The starting design is a 119-residue nanobody set against a putative guanylylate cyclase from a viral metagenome. All structures and binding effects described here are computed, not measured.

Target sequence: MLPAFMPVMQRADWDCGVVCLIMLLNVTPKDAYAAARACIRNVEKGGIDVRGMKQIARRLRKSLIVVRDPTPEQLTDATGILYGRKPRGWHYMLLFQGVIYDPSDGVVWDLDEACRYKRFKPRVLLLDAT

Starting nanobody: QVQLAETGGGLVQPGGARTLSCAASESISSFLIVGWYRQAPGKPRELVAEILRSGSTYYGDSLKGRFTISRDNAANTVNLQMNNLAPEDTALYYCNAKTSRGLRRYKYWGQGTQVTVSS

A model of the two together, with the target as the first chain:
Amino acid sequence: MLPAFMPVMQRADWDCGVVCLIMLLNVTPKDAYAAARACIRNVEKGGIDVRGMKQIARRLRKSLIVVRDPTPEQLTDATGILYGRKPRGWHYMLLFQGVIYDPSDGVVWDLDEACRYKRFKPRVLLLDAT
Amino acid sequence: QVQLAETGGGLVQPGGARTLSCAASESISSFLIVGWYRQAPGKPRELVAEILRSGSTYYGDSLKGRFTISRDNAANTVNLQMNNLAPEDTALYYCNAKTSRGLRRYKYWGQGTQVTVSS
């Protein structure tokens, strides 16, 4: 079966979460960026934490469930947004049926590859509850 | 269909050196990751070395400084230089290449080349 989402790369350092919402929730870029700017003051400077992601989703008439410190079993074959630590800060990536799409480079990775080569430490899994 | 061919295996004395080469039917630089794995009888396959499209390299924990992976774009090969070989390095060595097209991951394996370090 072909993938069910359209790949979208981030446009800047701050908007990896916004593009992950576009891909997971199947919303337009116009609506997603407008929602981000409406929900978060100075979003380009401060970025988007998990609370902000939920606010943006709610404004888009969508709902997210937050799974903190997901287990390997919760990540296997899962689809959602992974939020985790990298050496230079926090980053959002799309988890799609068990593999990772990184909006910073537009490449699909195995999760263990992202952890090894990108030094990505997943901490939160966001699931579409709509 | 991508084909990978390993060469350079054989019998070597302890302390010796050996270079393995992996040739691909496509341009080697088109893959995201090309690397070497090995498997001794009765043991799980283990990572030896990988080189990413960016040129970054990664090695298995037990191989500190004895093995070096490199890419030769002119020869269209990824090479594994193995130095100071010991009997525990005896294994079937496999080339592996990984890439993505769209949202699909593709992984290719060679047939393997045997390295035997005699006592």

Residues are numbered sequentially along each chain, not by an antibody scheme. All three of the binder's loops meet the target. In CDR1, L32 rests on target V107, and I33 on target E113 and Y117. In CDR2, E50 hydrogen-bonds to target Y117, L52 and Y58 lie against that tyrosine, and Y58 also reaches target R116. In CDR3, L103 covers target P3, F5 and P7, while S100 and R105 hydrogen-bond to the backbone of target V108. Binder K98, R105 and K107 form salt bridges with an acidic patch made of target D110 and E113. Each new design is built on the best so far, called the baseline, and compared with it.

The first design carries S56->R/L103->S, and it is predicted to bind more tightly than the start. Binder S56 in CDR2 has no lasting contact, whereas arginine reaches target Y117, lying against it and hydrogen-bonding to its backbone. Serine at binder position 103 gives up target P3 but keeps F5 and P7, and adds a hydrogen bond to the F5 backbone. Either new bond could explain the gain, so neither edit can take the credit alone. Both enter the baseline.

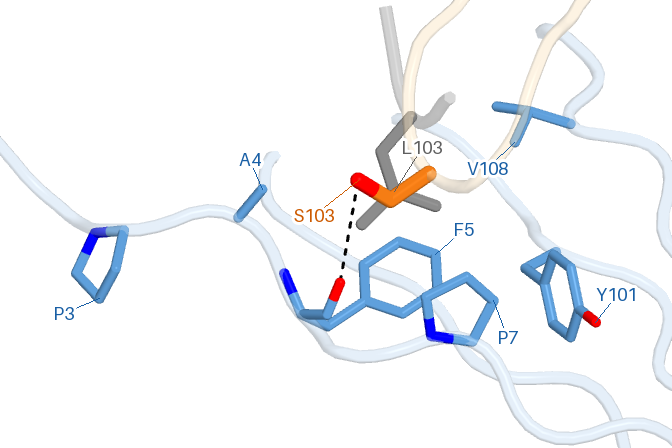
Binder L103->S beside target P3, F5 and P7, with the old side chain in gray, the new one in orange and target residues in blue. The close-ups each come from a single predicted structure, whose polar contacts are dashed; the text counts only contacts that most of the models share.

Introduced into this baseline, R105->L produces a large loss in predicted binding. The CDR3 arginine lies along target V108, W109 and D110, bonds to the V108 backbone and pairs with both acids of the patch. A leucine side chain can make none of these polar links. That may explain the loss, but the variant has no reliable placement on the target in which to check.

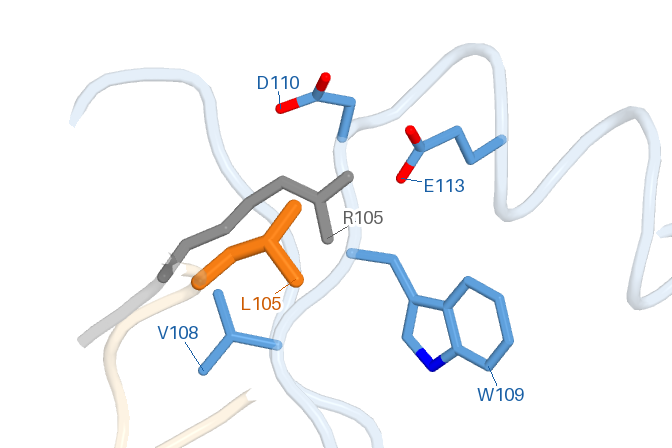
Binder R105->L, laid onto the earlier design's pose, with target V108, W109, D110 and E113.

For L32->F/R105->H, the computed affinity falls far below the baseline. Phenylalanine enlarges the CDR1 side chain that now touches target V107 and W109, while histidine is shorter than arginine and mostly uncharged, a poorer partner for the acidic patch. The bound arrangement is uncertain, and the two effects cannot be separated.

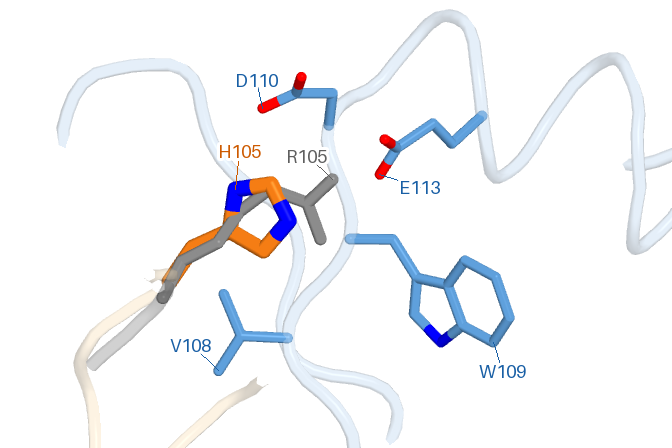
Binder R105->H with target V108, W109, D110 and E113.

The predicted affinity of the L32->K variant comes out far behind the baseline. No dependable complex emerges, but a likely reason is that target V107 and W109 offer a nonpolar surface, which suits leucine and does little to compensate a charged group for leaving water.

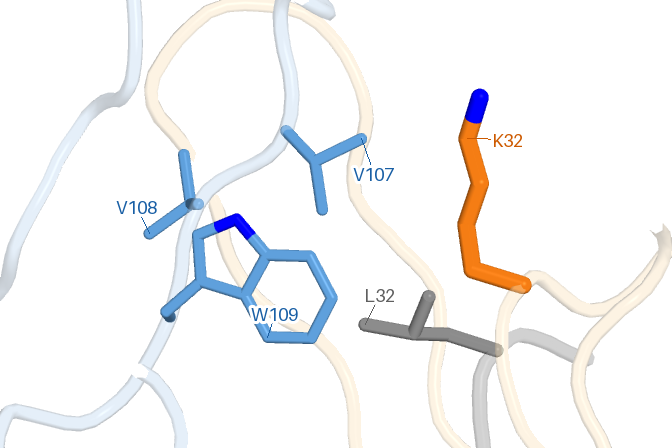
Binder L32->K with target V107, V108 and W109.

By the model's reckoning, L32->F/Y58->M makes a weaker binder than the baseline. Both positions keep their partners: binder F32 meets target V107 and W109, and binder M58 meets target R116 and Y117. Elsewhere, however, binder I33 leaves target E113, and binder S103 loses its hydrogen bond to target F5. One or both new shapes may shift how the nanobody sits.

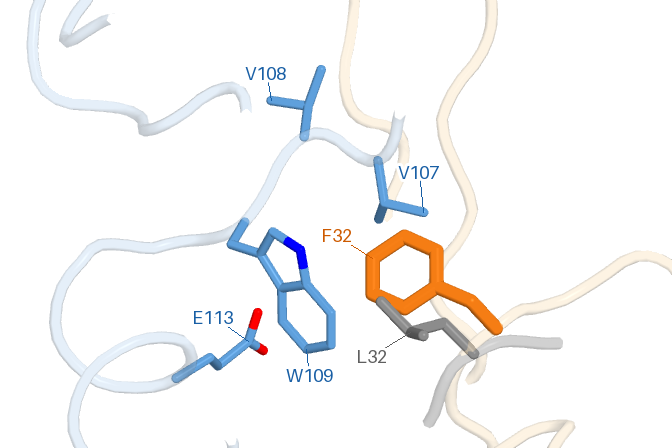
Binder L32->F with target V107, V108, W109 and E113.

With R104->K, predicted binding deteriorates. Either side chain at this CDR3 position only grazes target V108, and the charge is unchanged. Yet binder I33 again parts from target E113, and binder S103 loses both its bond to target F5 and its contact with P7. The arginine may help indirectly, by supporting the loop's shape.

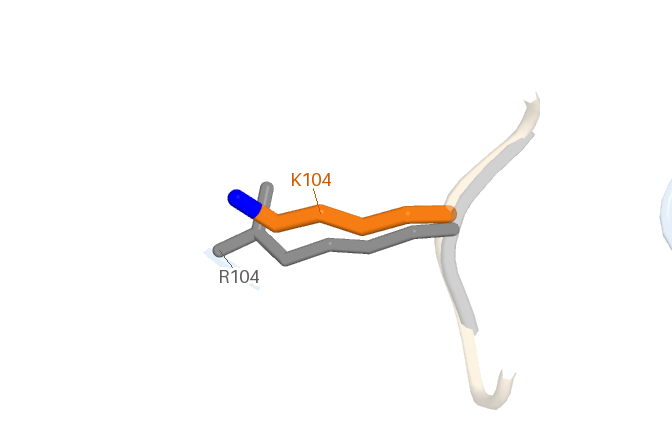
Binder R104->K, with no target residue close enough to be drawn.

The next design carries E50->W and is expected to bind far more loosely than the baseline. Although the CDR2 glutamate sits near the like charge of target E113, it forms a salt bridge with target R116 and a hydrogen bond to Y117. Tryptophan removes the repulsion, but also gives up the salt bridge and adds considerable bulk. This is plausibly a poor exchange, though the variant cannot be placed with confidence.

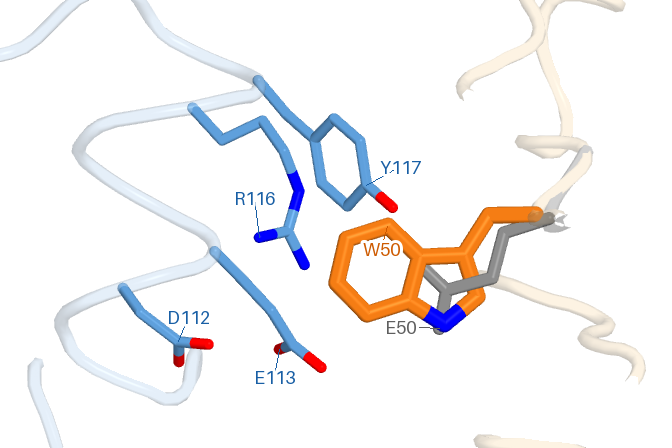
Binder E50->W, laid onto the earlier design's pose, with target D112, E113, R116 and Y117.

Introducing Y58->I produces a large loss in computed binding. The binder's tyrosine lies against target R116 and Y117, whose flat groups suit an aromatic neighbour. Short, branched isoleucine probably cannot offer the same surface, although no trustworthy structure shows what it does.

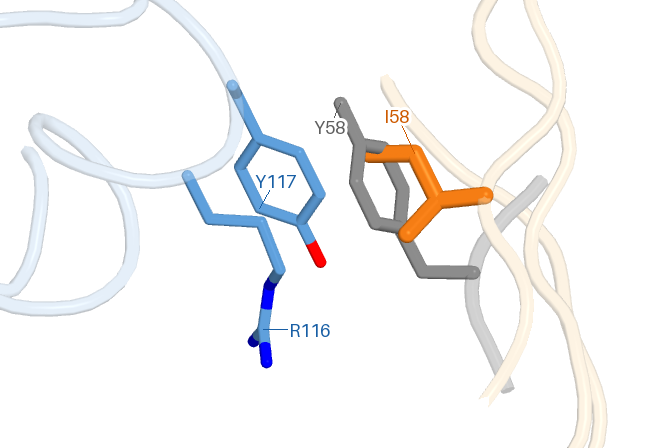
Binder Y58->I with target R116 and Y117.

For S54->D, the predicted affinity improves on the baseline. Neither serine nor aspartate at this CDR2 position holds a contact with the target, so the contacts do not explain the gain. An effect on loop shape or overall charge is possible. The edit is carried forward alongside R56 and S103.

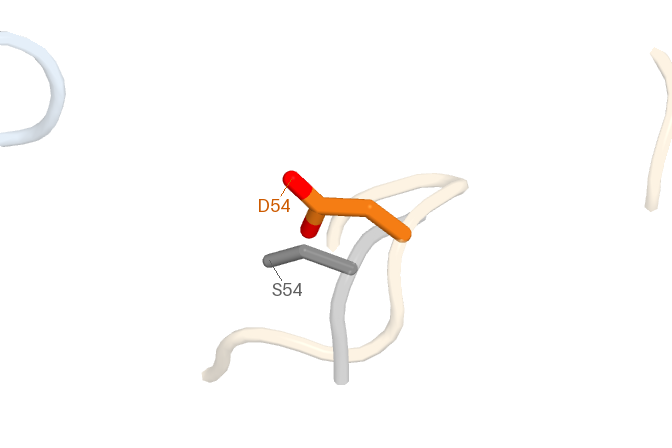
Binder S54->D, with no target residue near enough to be shown.

The modelled affinity of R56->I/S103->W comes out behind the new baseline. Binder I56 loses the arginine's hold on target Y117. Binder W103 spreads across target P3, F5, P7, L94, F96 and Y101, but lacks the serine's bond to the F5 backbone. The broader nonpolar contact apparently fails to repay what the two edits remove.

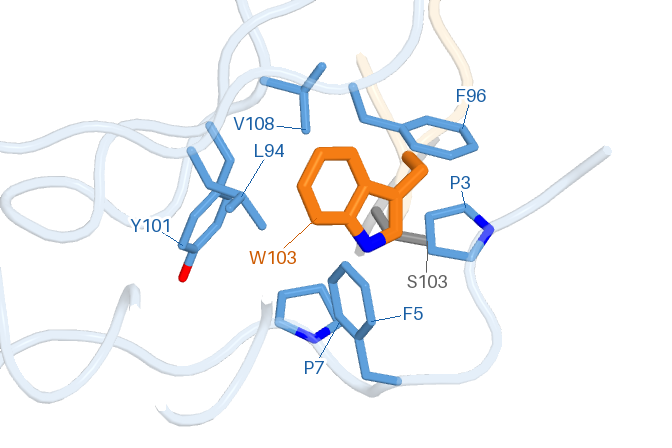
Binder S103->W with target P3, F5, P7, L94, F96 and Y101.

Y58->I returns, now with D54 in the binder, and is computed to bind much more weakly than the baseline. Once more the complex is poorly defined. The repeat supports the inference that isoleucine cannot replace the ring against target R116 and Y117.

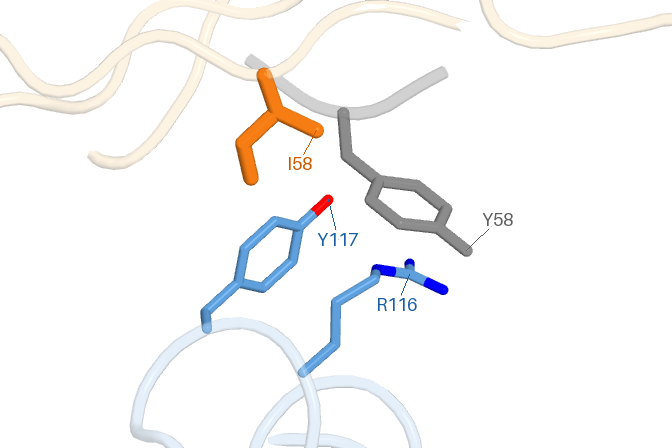
Binder Y58->I beside target R116 and Y117.

With Y58->L, predicted binding deteriorates sharply. Leucine still touches target R116 and Y117, but binder E50 no longer rests against Y117. Reaching the same partners is evidently not enough. Together with the isoleucine designs and the methionine double edit, this suggests that the tyrosine's flat ring, or its hydroxyl, matters here.

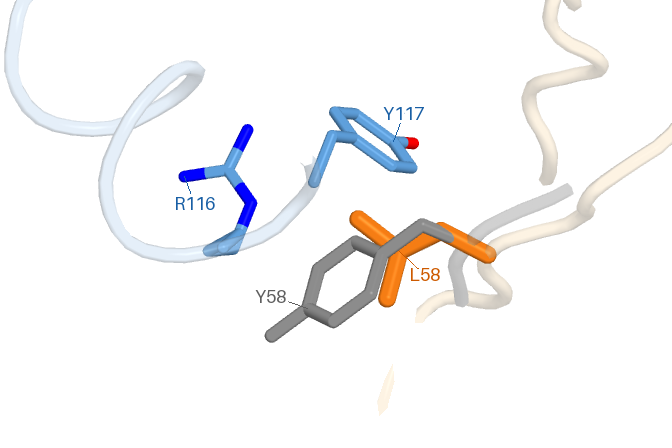
Binder Y58->L with target R116 and Y117.

R105->L is now evaluated in the binder carrying D54, and the result is predicted to bind more tightly than the baseline. Leucine gives up the arginine's salt bridges and backbone hydrogen bond, but lies against target V99, V108, W109 and D110. Binder K98 gains a salt bridge to target D110 and presses against E113, while binder I33 gains contact with target W109. Leucine thus seems to cover the nonpolar surface while lysine serves the acids. The same edit fared far worse before, when the only sequence difference was serine at binder position 54. The contacts do not explain the reversal, which may reflect sequence context or uncertainty in the earlier prediction. L105 joins the baseline.

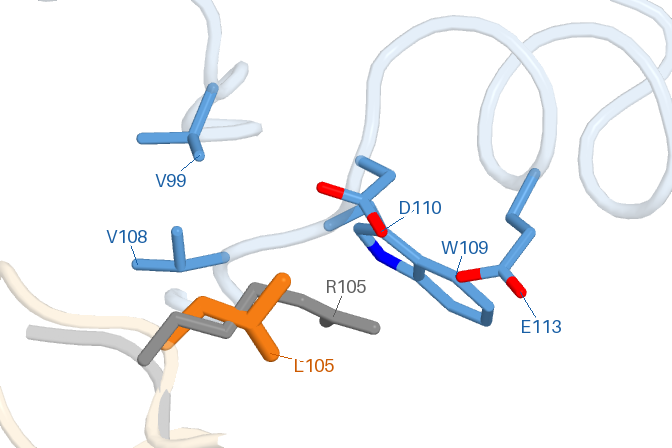
Binder R105->L with target V99, V108, W109, D110 and E113.

Introduced into that baseline, V34->L/S103->L produces a loss in expected binding. Binder position 34 in CDR1 makes no persistent target contact with either side chain. Binder L103 touches target P3, F5, P7, F96 and Y101, but forfeits the bond to the F5 backbone. This fits a preference for serine over larger nonpolar residues, although position 103 has never been edited alone.

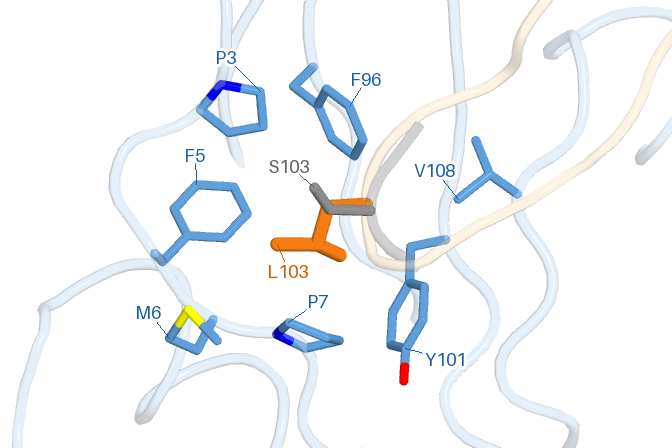
Binder S103->L with target P3, F5, P7, F96 and Y101.

For G102->Y/L105->G, the computed affinity declines steeply from the baseline. Binder G102 only brushes target P7, Y101, G106 and V108, and tyrosine finds no stable contact in its place. Glycine at 105 removes the leucine's packing. Binder S100 also loses its hold on target V108, and binder I33 leaves target W109, while binder R104 picks up target M1. CDR3 appears to be displaced from the target strand, and either edit could contribute.

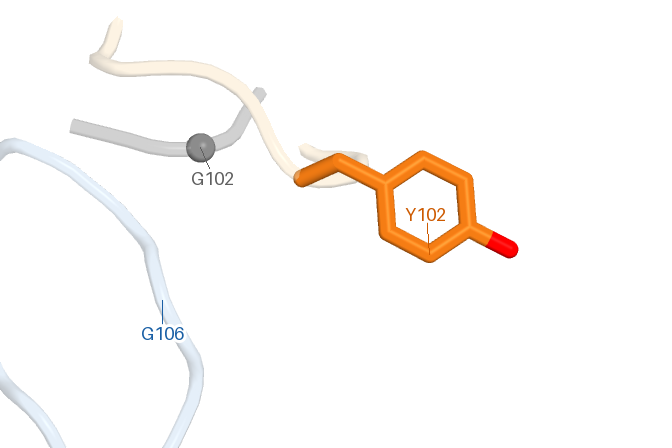
Binder G102->Y near target G106, with the old binder laid onto the new pose.

The best design therefore carries S54->D/S56->R/L103->S/R105->L. It is predicted to bind far better than the start, and its interface is modelled with confidence.

Final nanobody: QVQLAETGGGLVQPGGARTLSCAASESISSFLIVGWYRQAPGKPRELVAEILRDGRTYYGDSLKGRFTISRDNAANTVNLQMNNLAPEDTALYYCNAKTSRGSRLYKYWGQGTQVTVSS

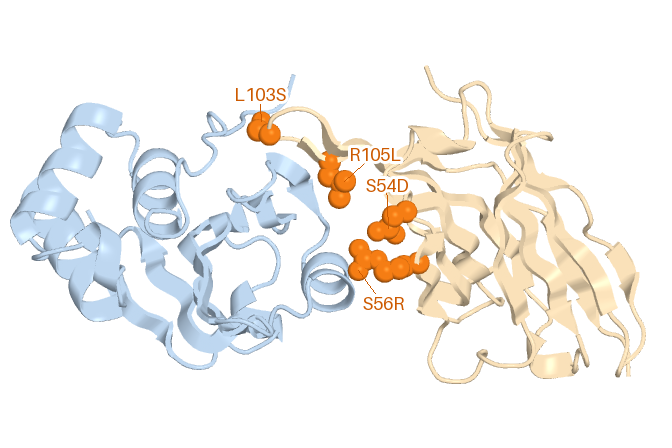
The whole final complex, with the target in pale blue, the binder in pale orange and side chains that differ from the start as orange spheres.

The predictions favor a binder that covers the target's strand residues V99, V107, V108 and W109 with medium-sized nonpolar side chains, here L32, I33 and L105. Beside them, binder K98 and K107 supply positive charge for the acidic patch at target D110 and E113. Around target R116 and Y117, the favored binder has an acid at 50, leucine at 52, a long hydrogen-bond donor at 56 and tyrosine at 58, with aspartate at 54 helping for reasons the contacts leave open. Small polar residues at binder positions 100 and 103 bond to the target backbone at V108 and F5.

In the binder, the predictions disfavor lysine at 32 or 104, tryptophan at 50 and aliphatic replacements at 58. On the weaker evidence of paired edits, they also disfavor bulky nonpolar residues at 103, and enlarging G102 while stripping the side chain from 105. Against this target, keeping the backbone hydrogen bonds appears to count for more than touching additional residues.